# Fitting a nanobody to a greasy patch with a charged rim

A patch of methionine, leucine and aromatic side chains ringed by lysine and arginine poses two chemical problems. A binder has to cover the greasy centre, and it has to approach the charged rim without stranding polar groups away from water. The patch here belongs to a dinitrogenase iron-molybdenum cofactor biosynthesis domain-containing protein from Paenibacillaceae.

Target sequence: MKVAFATDDGSRVNAHFGQSPMFAVYNVTKNGGELVELRKLPAVLNQDEAGKIDCRLTAVEDCTLIFIMQIGASAAARVTRRRIMPVKVPFGSPIDEQVKRLVEMLQGKPPMWLAKVLRAEEEDTVKGEEADGTIG

Starting nanobody: QVQLVESGGGLVQPGRSLRLSCAASGGDLDVLAMAWYRQAPGKQRELVASILGDDFTFYADSVKGRFTISRDNGKNTVYLQMNSLKPEDTAVYYCNVFNSDYWGQGTQVTVSS

The predicted pose of the binder on its target:
């Protein structure tokens, strides 16, 4: 699964969602986590709050989880509507520690919707098949 | 089907605490991502807190470290500890299986002097 971390240094979770200068995106499986990319957020055209939130929503739209130190109510509602789960951590939480915790969770009993995401990604690697059986 | 029953709401004075419980049946809580939402009169339902596994949590900014979500893996129960309650916390509180249509019927919390 893809997991985004709101960061200004690529190492720690230390940014608000709506103000994050970048997202570190990891691919996390029960076998480990690997950095996929650092998605840097350039200045948006009009630089208002709505444009900043829209830009960041687009930057994480393919992610299953987002780790942030803070997120506003409007942004949180929009993220969860897209079936992306926000996870709030203390300022400066090390990304590598969060990745280790995620890998440990996936090695145990992962939530059913995360287990579906992991199966779909394994099938996409081999066949390119989408996940089915969405809730509702 | 998963069924959710909230309890622990009530009328309290500002600065007091309440603990909400959400009992889940028909599912295994260990494999559910759980959330608390609230809806005040005339407002949209908003996410208050969520928990993934035992450790991955989210809290709305408005609860500013006053609220704590937790789960008991053996009892199929999720808790919301609400400390330092304010009048603006007055709402119906709902538990939900995250990313699903499974909702409880809600419990009223009223914070008033």
């Amino acid at each position: 699964m893809k997991v985004a971390f709101a960061t200004d240094d690529g190492s720690r979770v230390n940014a608000h969602f709506g103000q994050s200068p970048m997202f570190a995106v990891y691919n996390v499986t029960k076998n480990g986590g690997e950095l996929v990319e650092l998605r840097k957020l350039p200045a948006v055209l009009n630089q208002d709050e709505a444009g900043k939130i829209d830009c960041r929503l687009t930057a994480v739209e393919d992610c299953t989880l987002i780790f942030i130190m803070q997120i506003g109510a409007s942004a949180a509602a929009r993220v969860t509507r897209r079936r992306i789960m926000p996870v709030k951590v203390p300022f400066g939480s090390p990304i590598d520690e969060q990745v280790k915790r995620l890998v440990e969770m996936l090695q145990g009993k992962p939530p059913m919707w995360l287990a579906k995401v992991l199966r779909a990604e394994e099938e996409d690697t081999v066949k390119g098949e989408e996940a089915d059986g969405t809730i509702g | 089907q998963v069924q959710l029953v909230e309890s622990g709401g009530g009328l309290v004075q500002p600065g007091r605490s309440l603990r909400l419980s959400c009992a889940a049946s028909g599912g295994d809580l260990d494999v559910l991502a759980m959330a608390w939402y609230r809806q005040a009169p005339g407002k949209q339902r908003e996410l208050v807190a969520s928990i993934l596994g035992d450790d991955f949590t989210f809290y709305a900014d408005s609860v500013k470290g006053r609220f704590t979500i937790s789960r008991d893996n053996g009892k199929n129960t999720v808790y919301l500890q609400m400390n330092s309650l304010k009048p603006e916390d007055t709402a119906v509180y709902y538990c939900n299986v995250f990313n699903s249509d499974y909702w409880g019927q809600g419990t009223q919390v009223t914070v008033s002097s």

Residues are numbered sequentially along each chain, with no antibody numbering scheme. All structures and outcomes below are predictions, and none was measured in an experiment.

At the start, the binder's Leu52 and Phe56 in CDR2 and Phe98 in CDR3 covered hydrophobic surface, while its Thr57 made a backbone-to-backbone hydrogen bond with the target's Lys88. Each mutant was built on, and compared with, the best design so far, called the working design.

## CDR2 beside the target's strand

F58Y/Y59N made the binder stickier toward the target in the prediction. In CDR2, Phe58 had rested on the target's Ile68, Ile71 and Pro86, and tyrosine exchanged Ile68 for Lys88. Tyr59 had only grazed Lys88, whereas asparagine hydrogen-bonded to it. The binder's CDR1 also rearranged, with Leu32 settling on the target's Lys109 and Pro111 as Asp28 and Val31 gave up contacts.

Polar groups plausibly suit the lysine, though neither mutation can be credited alone. Both were carried forward in the working design.

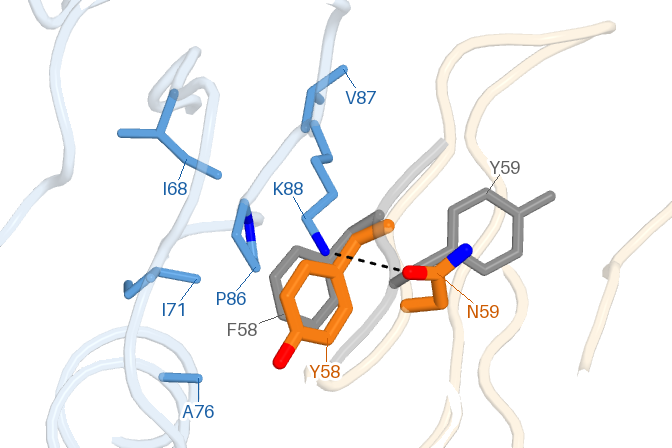
F58Y/Y59N beside the target's Ile71, Pro86 and Lys88, with old side chains in gray, new ones in orange and target residues in blue. Here and below, any dashes link polar atoms that lie close in one sampled model; only those that persist from model to model count as bonds in the text.

Predicted affinity for the I51N mutant stayed about the same. Ile51 in CDR2 had brushed the target's Met85, and asparagine found no lasting partner. The binder's Asp30 and Val31 gained contacts while Leu32 and Asp55 lost some, changes that may have offset each other. The working design kept Ile51.

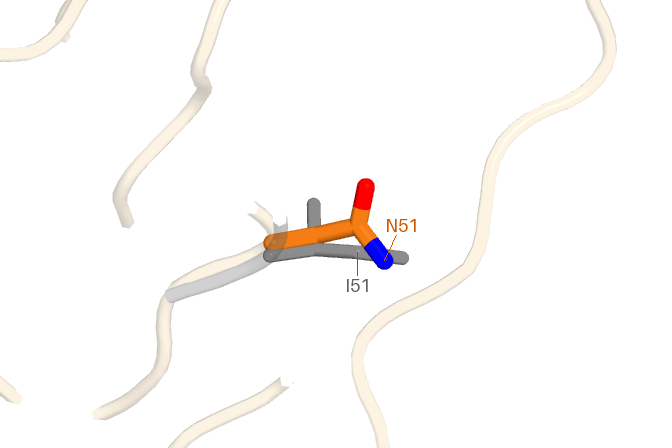
I51N, with no target residue near enough to be drawn.

## The CDR3 ring

With F98M, the binder was expected to underperform the working design. The Phe98 ring had touched the target's Thr80, Arg83, Ile84, Met85 and Trp113, but methionine reached only Met85. A thin, flexible chain probably could not fill the space of a broad ring, so Phe98 stayed.

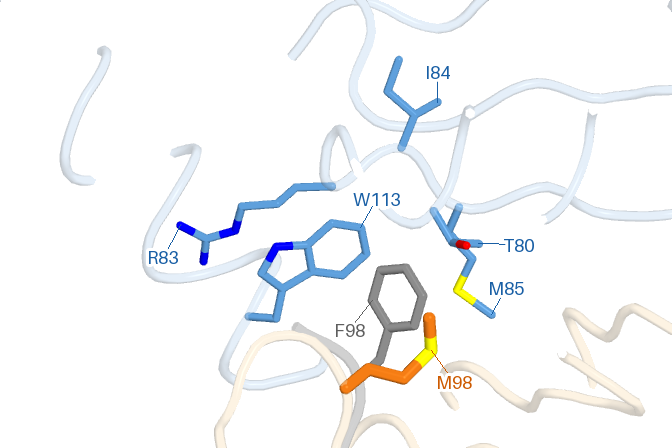
F98M among the target's Thr80, Arg83, Ile84, Met85 and Trp113.

## CDR2 and its CDR1 neighbour

The computed outcome of G53Y/Y58D was a large loss of binding, with no reliable pose. In CDR2, Gly53 had lain just within reach of the target's Met105 and Pro111, where a tyrosine may not fit. Aspartate at 58 removed the ring covering the target's Ile71 and Pro86. Either could have been responsible, and both were dropped.

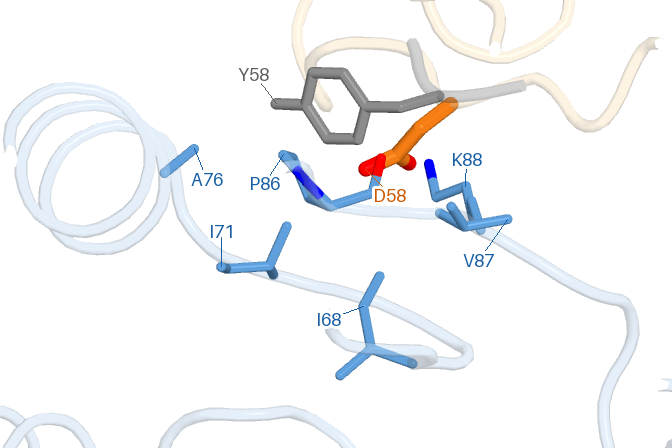
Y58D laid onto the earlier design's pose, near the target's Ile71, Pro86 and Lys88.

L32I/T57V left the modelled binder less sticky. Valine at 57 kept the main-chain hydrogen bond to the target's Lys88, but isoleucine at 32 in CDR1 lost leucine's hold on Lys109 and Pro111. The binder's Leu52 also let go of Leu114, and its Phe98 of Trp113. Branching nearer the backbone may have changed how the loops sat, though the mutations were not separated. Neither was kept.

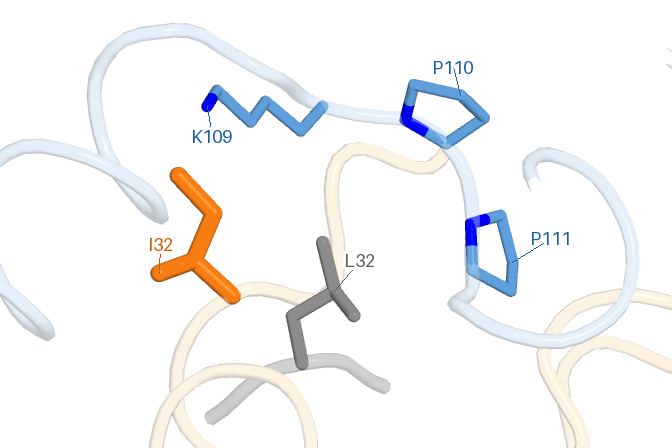
L32I beside the target's Lys109, Pro110 and Pro111.

Predicted affinity for F56I/N59D fell sharply. Phe56 in CDR2 had nestled among the target's Phe67, Val87, Arg101, Leu102 and Met105, and isoleucine retained only Arg101. Aspartate at 59 lost the hydrogen bonding to Lys88, despite its complementary charge. The pose shifted, perhaps because an aromatic anchor and a polar link vanished together, and the pair was discarded.

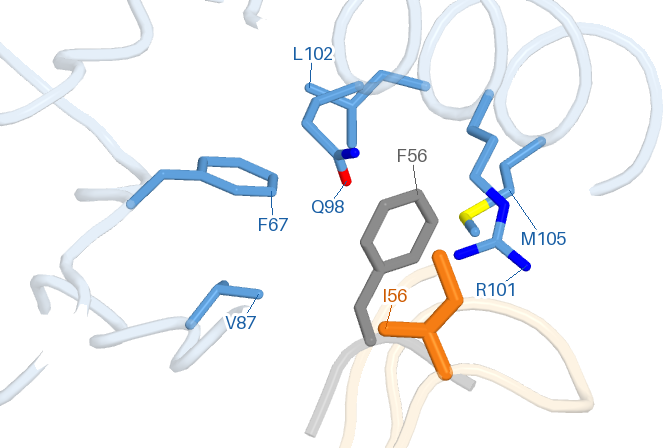
F56I near the target's Phe67, Val87, Arg101, Leu102 and Met105.

With I51L, the binder was predicted to outbind the working design. Leucine, like isoleucine, merely skimmed the target's Met85, so the contacts do not explain the gain. Leu51 joined Tyr58 and Asn59 in the working design.

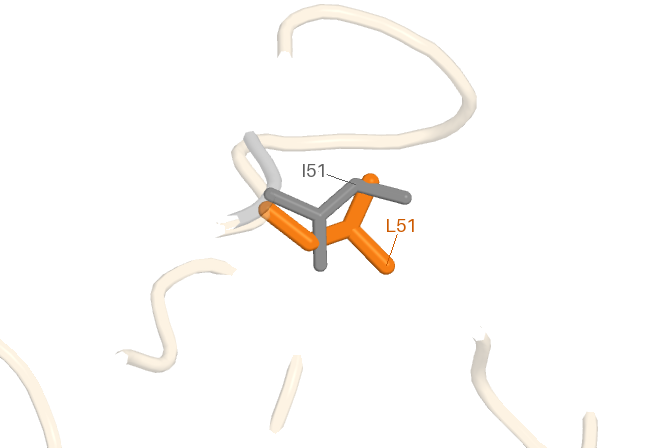
I51L, with no target residue close enough to appear.

## Around Met85, Met112 and Trp113 of the target

S50M/N99F brought a large predicted loss of binding and no dependable pose. Ser50 in CDR2 had lightly touched the target's Met85 and Pro86. Asn99 in CDR3 had hydrogen-bonded to Arg83 and leaned on Trp113. Both replacements were bulkier, and phenylalanine could not make that side-chain hydrogen bond, but their effects cannot be told apart. Both were set aside.

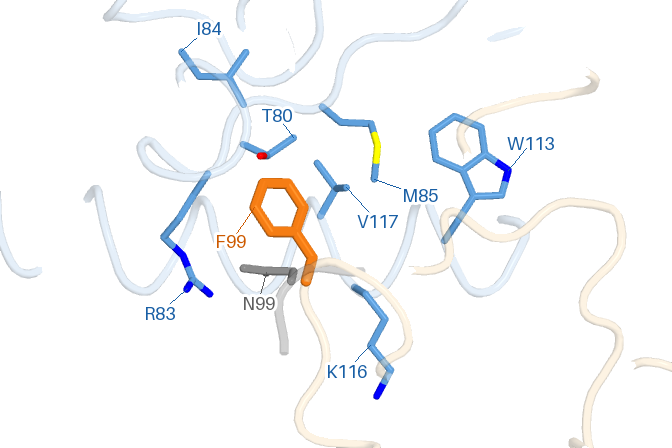
N99F near the target's Arg83, Met85 and Trp113.

D28E/L29Y made the modelled binder no more or less sticky. In CDR1, Asp28 had rested against the target's Met112, a contact that glutamate lost, while position 29 only grazed Met112 as either leucine or tyrosine. This edge of the interface seemed to contribute little, and the working design was unchanged.

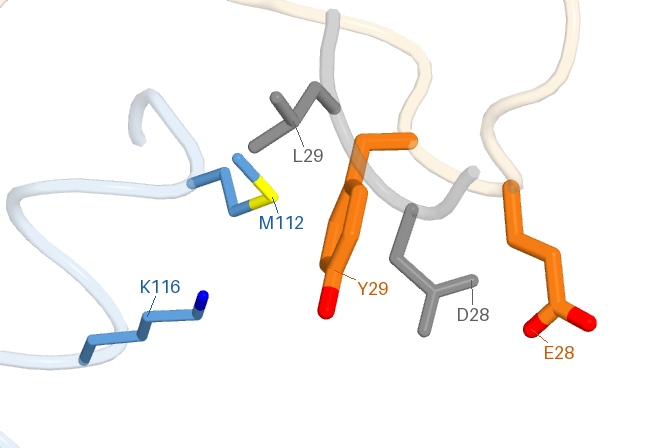
D28E/L29Y near the target's Met112 and Lys116, with the old binder laid onto the new pose.

Computed affinity for S50E/F98L dropped steeply, and no trustworthy pose emerged. Glutamate put a charge where Ser50 had bordered the target's nonpolar Met85 and Pro86. Leucine removed the CDR3 ring that spanned Thr80 to Trp113. Either change could have hurt, and neither was retained.

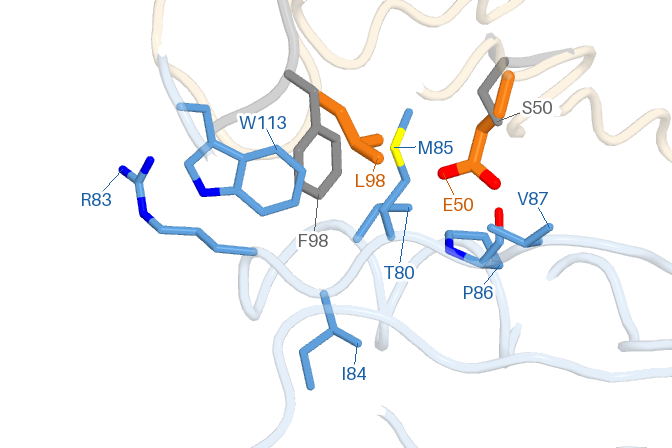
S50E/F98L laid onto the earlier design's pose, near the target's Ile84, Met85, Pro86 and Trp113.

With S50D alone, the binder was expected to fall far short of the working design, again without a credible pose. This isolated position 50. Aspartate, glutamate and methionine are all larger than serine, so limited room beside the target's Met85 and Pro86 could account for all of these mutants, with a buried charge perhaps adding to the cost of the acids. Ser50 stayed.

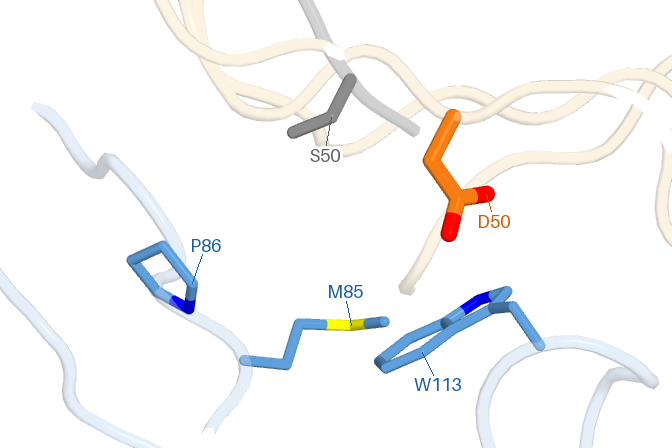
S50D beside the target's Met85, Pro86 and Trp113.

## The hydrophobic centre

The modelled result of L32I/L52F was a large loss of binding. Leu52 in CDR2 had fitted among the target's Leu65, Met85, Met105, Pro111, Trp113 and Leu114. Phenylalanine lost Pro111, Trp113 and Leu114 and picked up Met1, while the binder's residue 32 moved from Lys109 and Pro111 to Leu114.

The pose shifted, and CDR3 lost its contacts with Trp113 and its hydrogen bond to Arg83. The ring may have been too large for the hollow, although L32I could share the blame. Both leucines stayed.

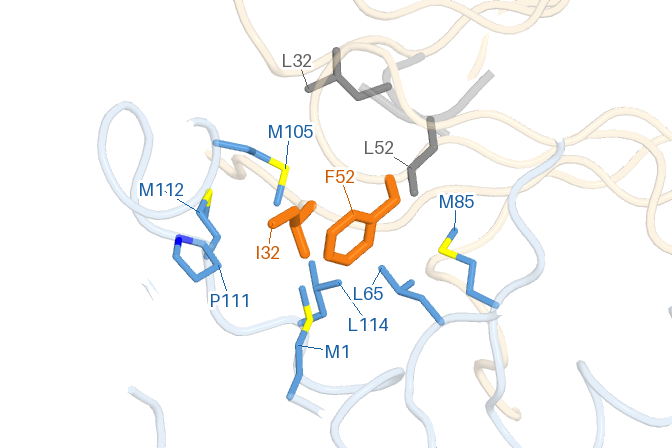
L32I/L52F near the target's Leu65, Met85, Met105, Pro111 and Leu114.

A33N rendered the binder far less sticky in the prediction, leaving no convincing pose. Ala33 in CDR1 had sat against the target's Pro111. Asparagine brought both bulk and polarity to nonpolar surroundings, either of which might have interfered. It was not kept.

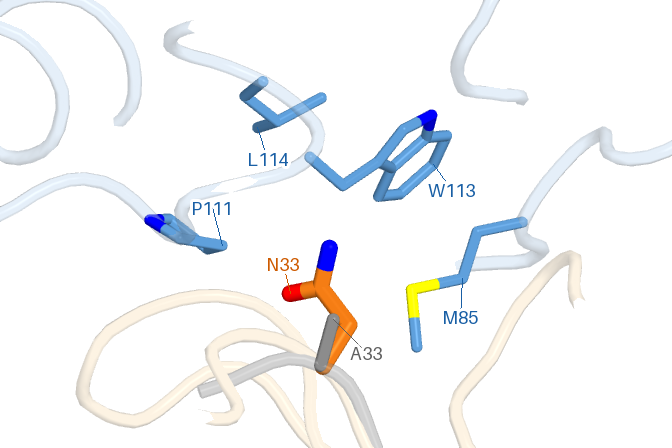
A33N laid onto the earlier design's pose, near the target's Met85, Pro111, Trp113 and Leu114.

Predicted affinity for A33L also went far down, with no reliable pose. Leucine is nonpolar like the target's Pro111, yet it fared as poorly as asparagine. Size was therefore the likelier problem at this position, and Ala33 remained.

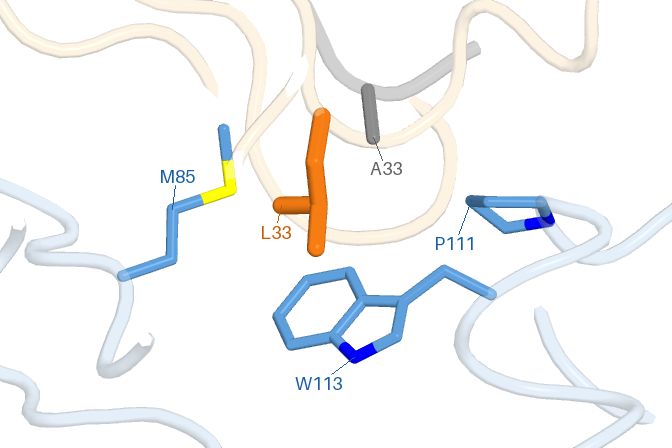
A33L laid onto the earlier design's pose, near the target's Met85, Pro111 and Trp113.

## The fringes of CDR2 and CDR3

With L51M, the binder was predicted to trail the working design. Methionine brushed the target's Met85 just as leucine had, but the binder's Asp55 lost a salt bridge to the target's Arg101. Position 51 may act indirectly, by setting the shape of CDR2. Leu51 was retained.

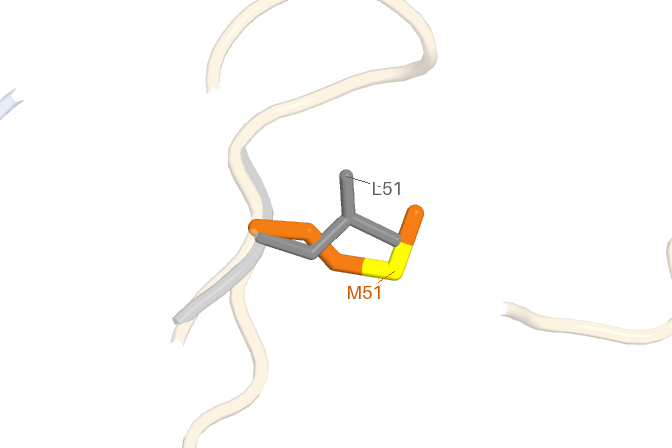
L51M, with no target residue within drawing distance.

The outcome of S100Q was a large computed loss of binding. Both serine and glutamine at this CDR3 position only grazed the target's Arg83, so the local contacts offer no explanation. Farther off, the binder's Leu52 lost Trp113, and its Leu32 lost Lys109 and Pro111, while Asp30 and Val31 gained contacts. Ser100 stayed.

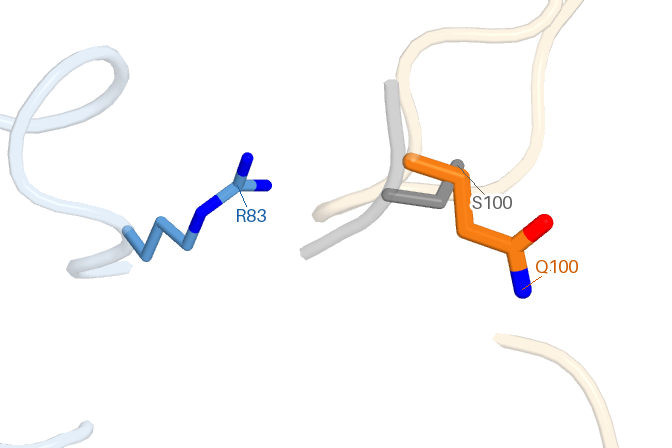
S100Q beside the target's Arg83.

## What this target wants

The best design overall carried I51L/F58Y/Y59N. It had a confidently modelled interface and was predicted to bind far better than the starting nanobody.

Final sequence: QVQLVESGGGLVQPGRSLRLSCAASGGDLDVLAMAWYRQAPGKQRELVASLLGDDFTYNADSVKGRFTISRDNGKNTVYLQMNSLKPEDTAVYYCNVFNSDYWGQGTQVTVSS

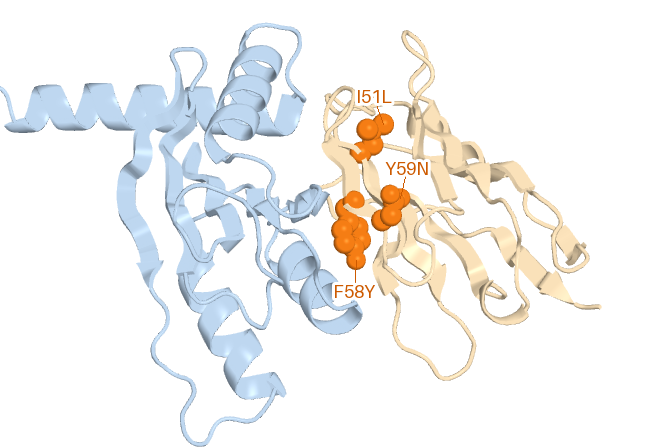
The final complex, with the target in pale blue, the binder in pale orange and the side chains that differ from the start as orange spheres.

The predictions favor a closely fitted hydrophobic core, with the binder's Leu52 against the target's Met105, Pro111 and Trp113, Phe56 against Phe67 and Leu102, and Phe98 against Met85 and Trp113. Of these, only Phe98 was tested alone. They also favor Leu32 over Pro111, and leucine at 51 despite its minimal contact.

At the rim, the favored arrangement placed the binder's Tyr58, Asn59 and Asp61 beside Lys88, Asp55 with Arg101 and Asn99 with Arg83, while Thr57 held its backbone hydrogen bond to Lys88.

The predictions argue against enlarging the binder's Ala33, Ser50 or Ser100, and more tentatively Gly53. They also discourage giving up the rings at 56, 58 and 98, or adding acidic side chains simply because the rim is basic.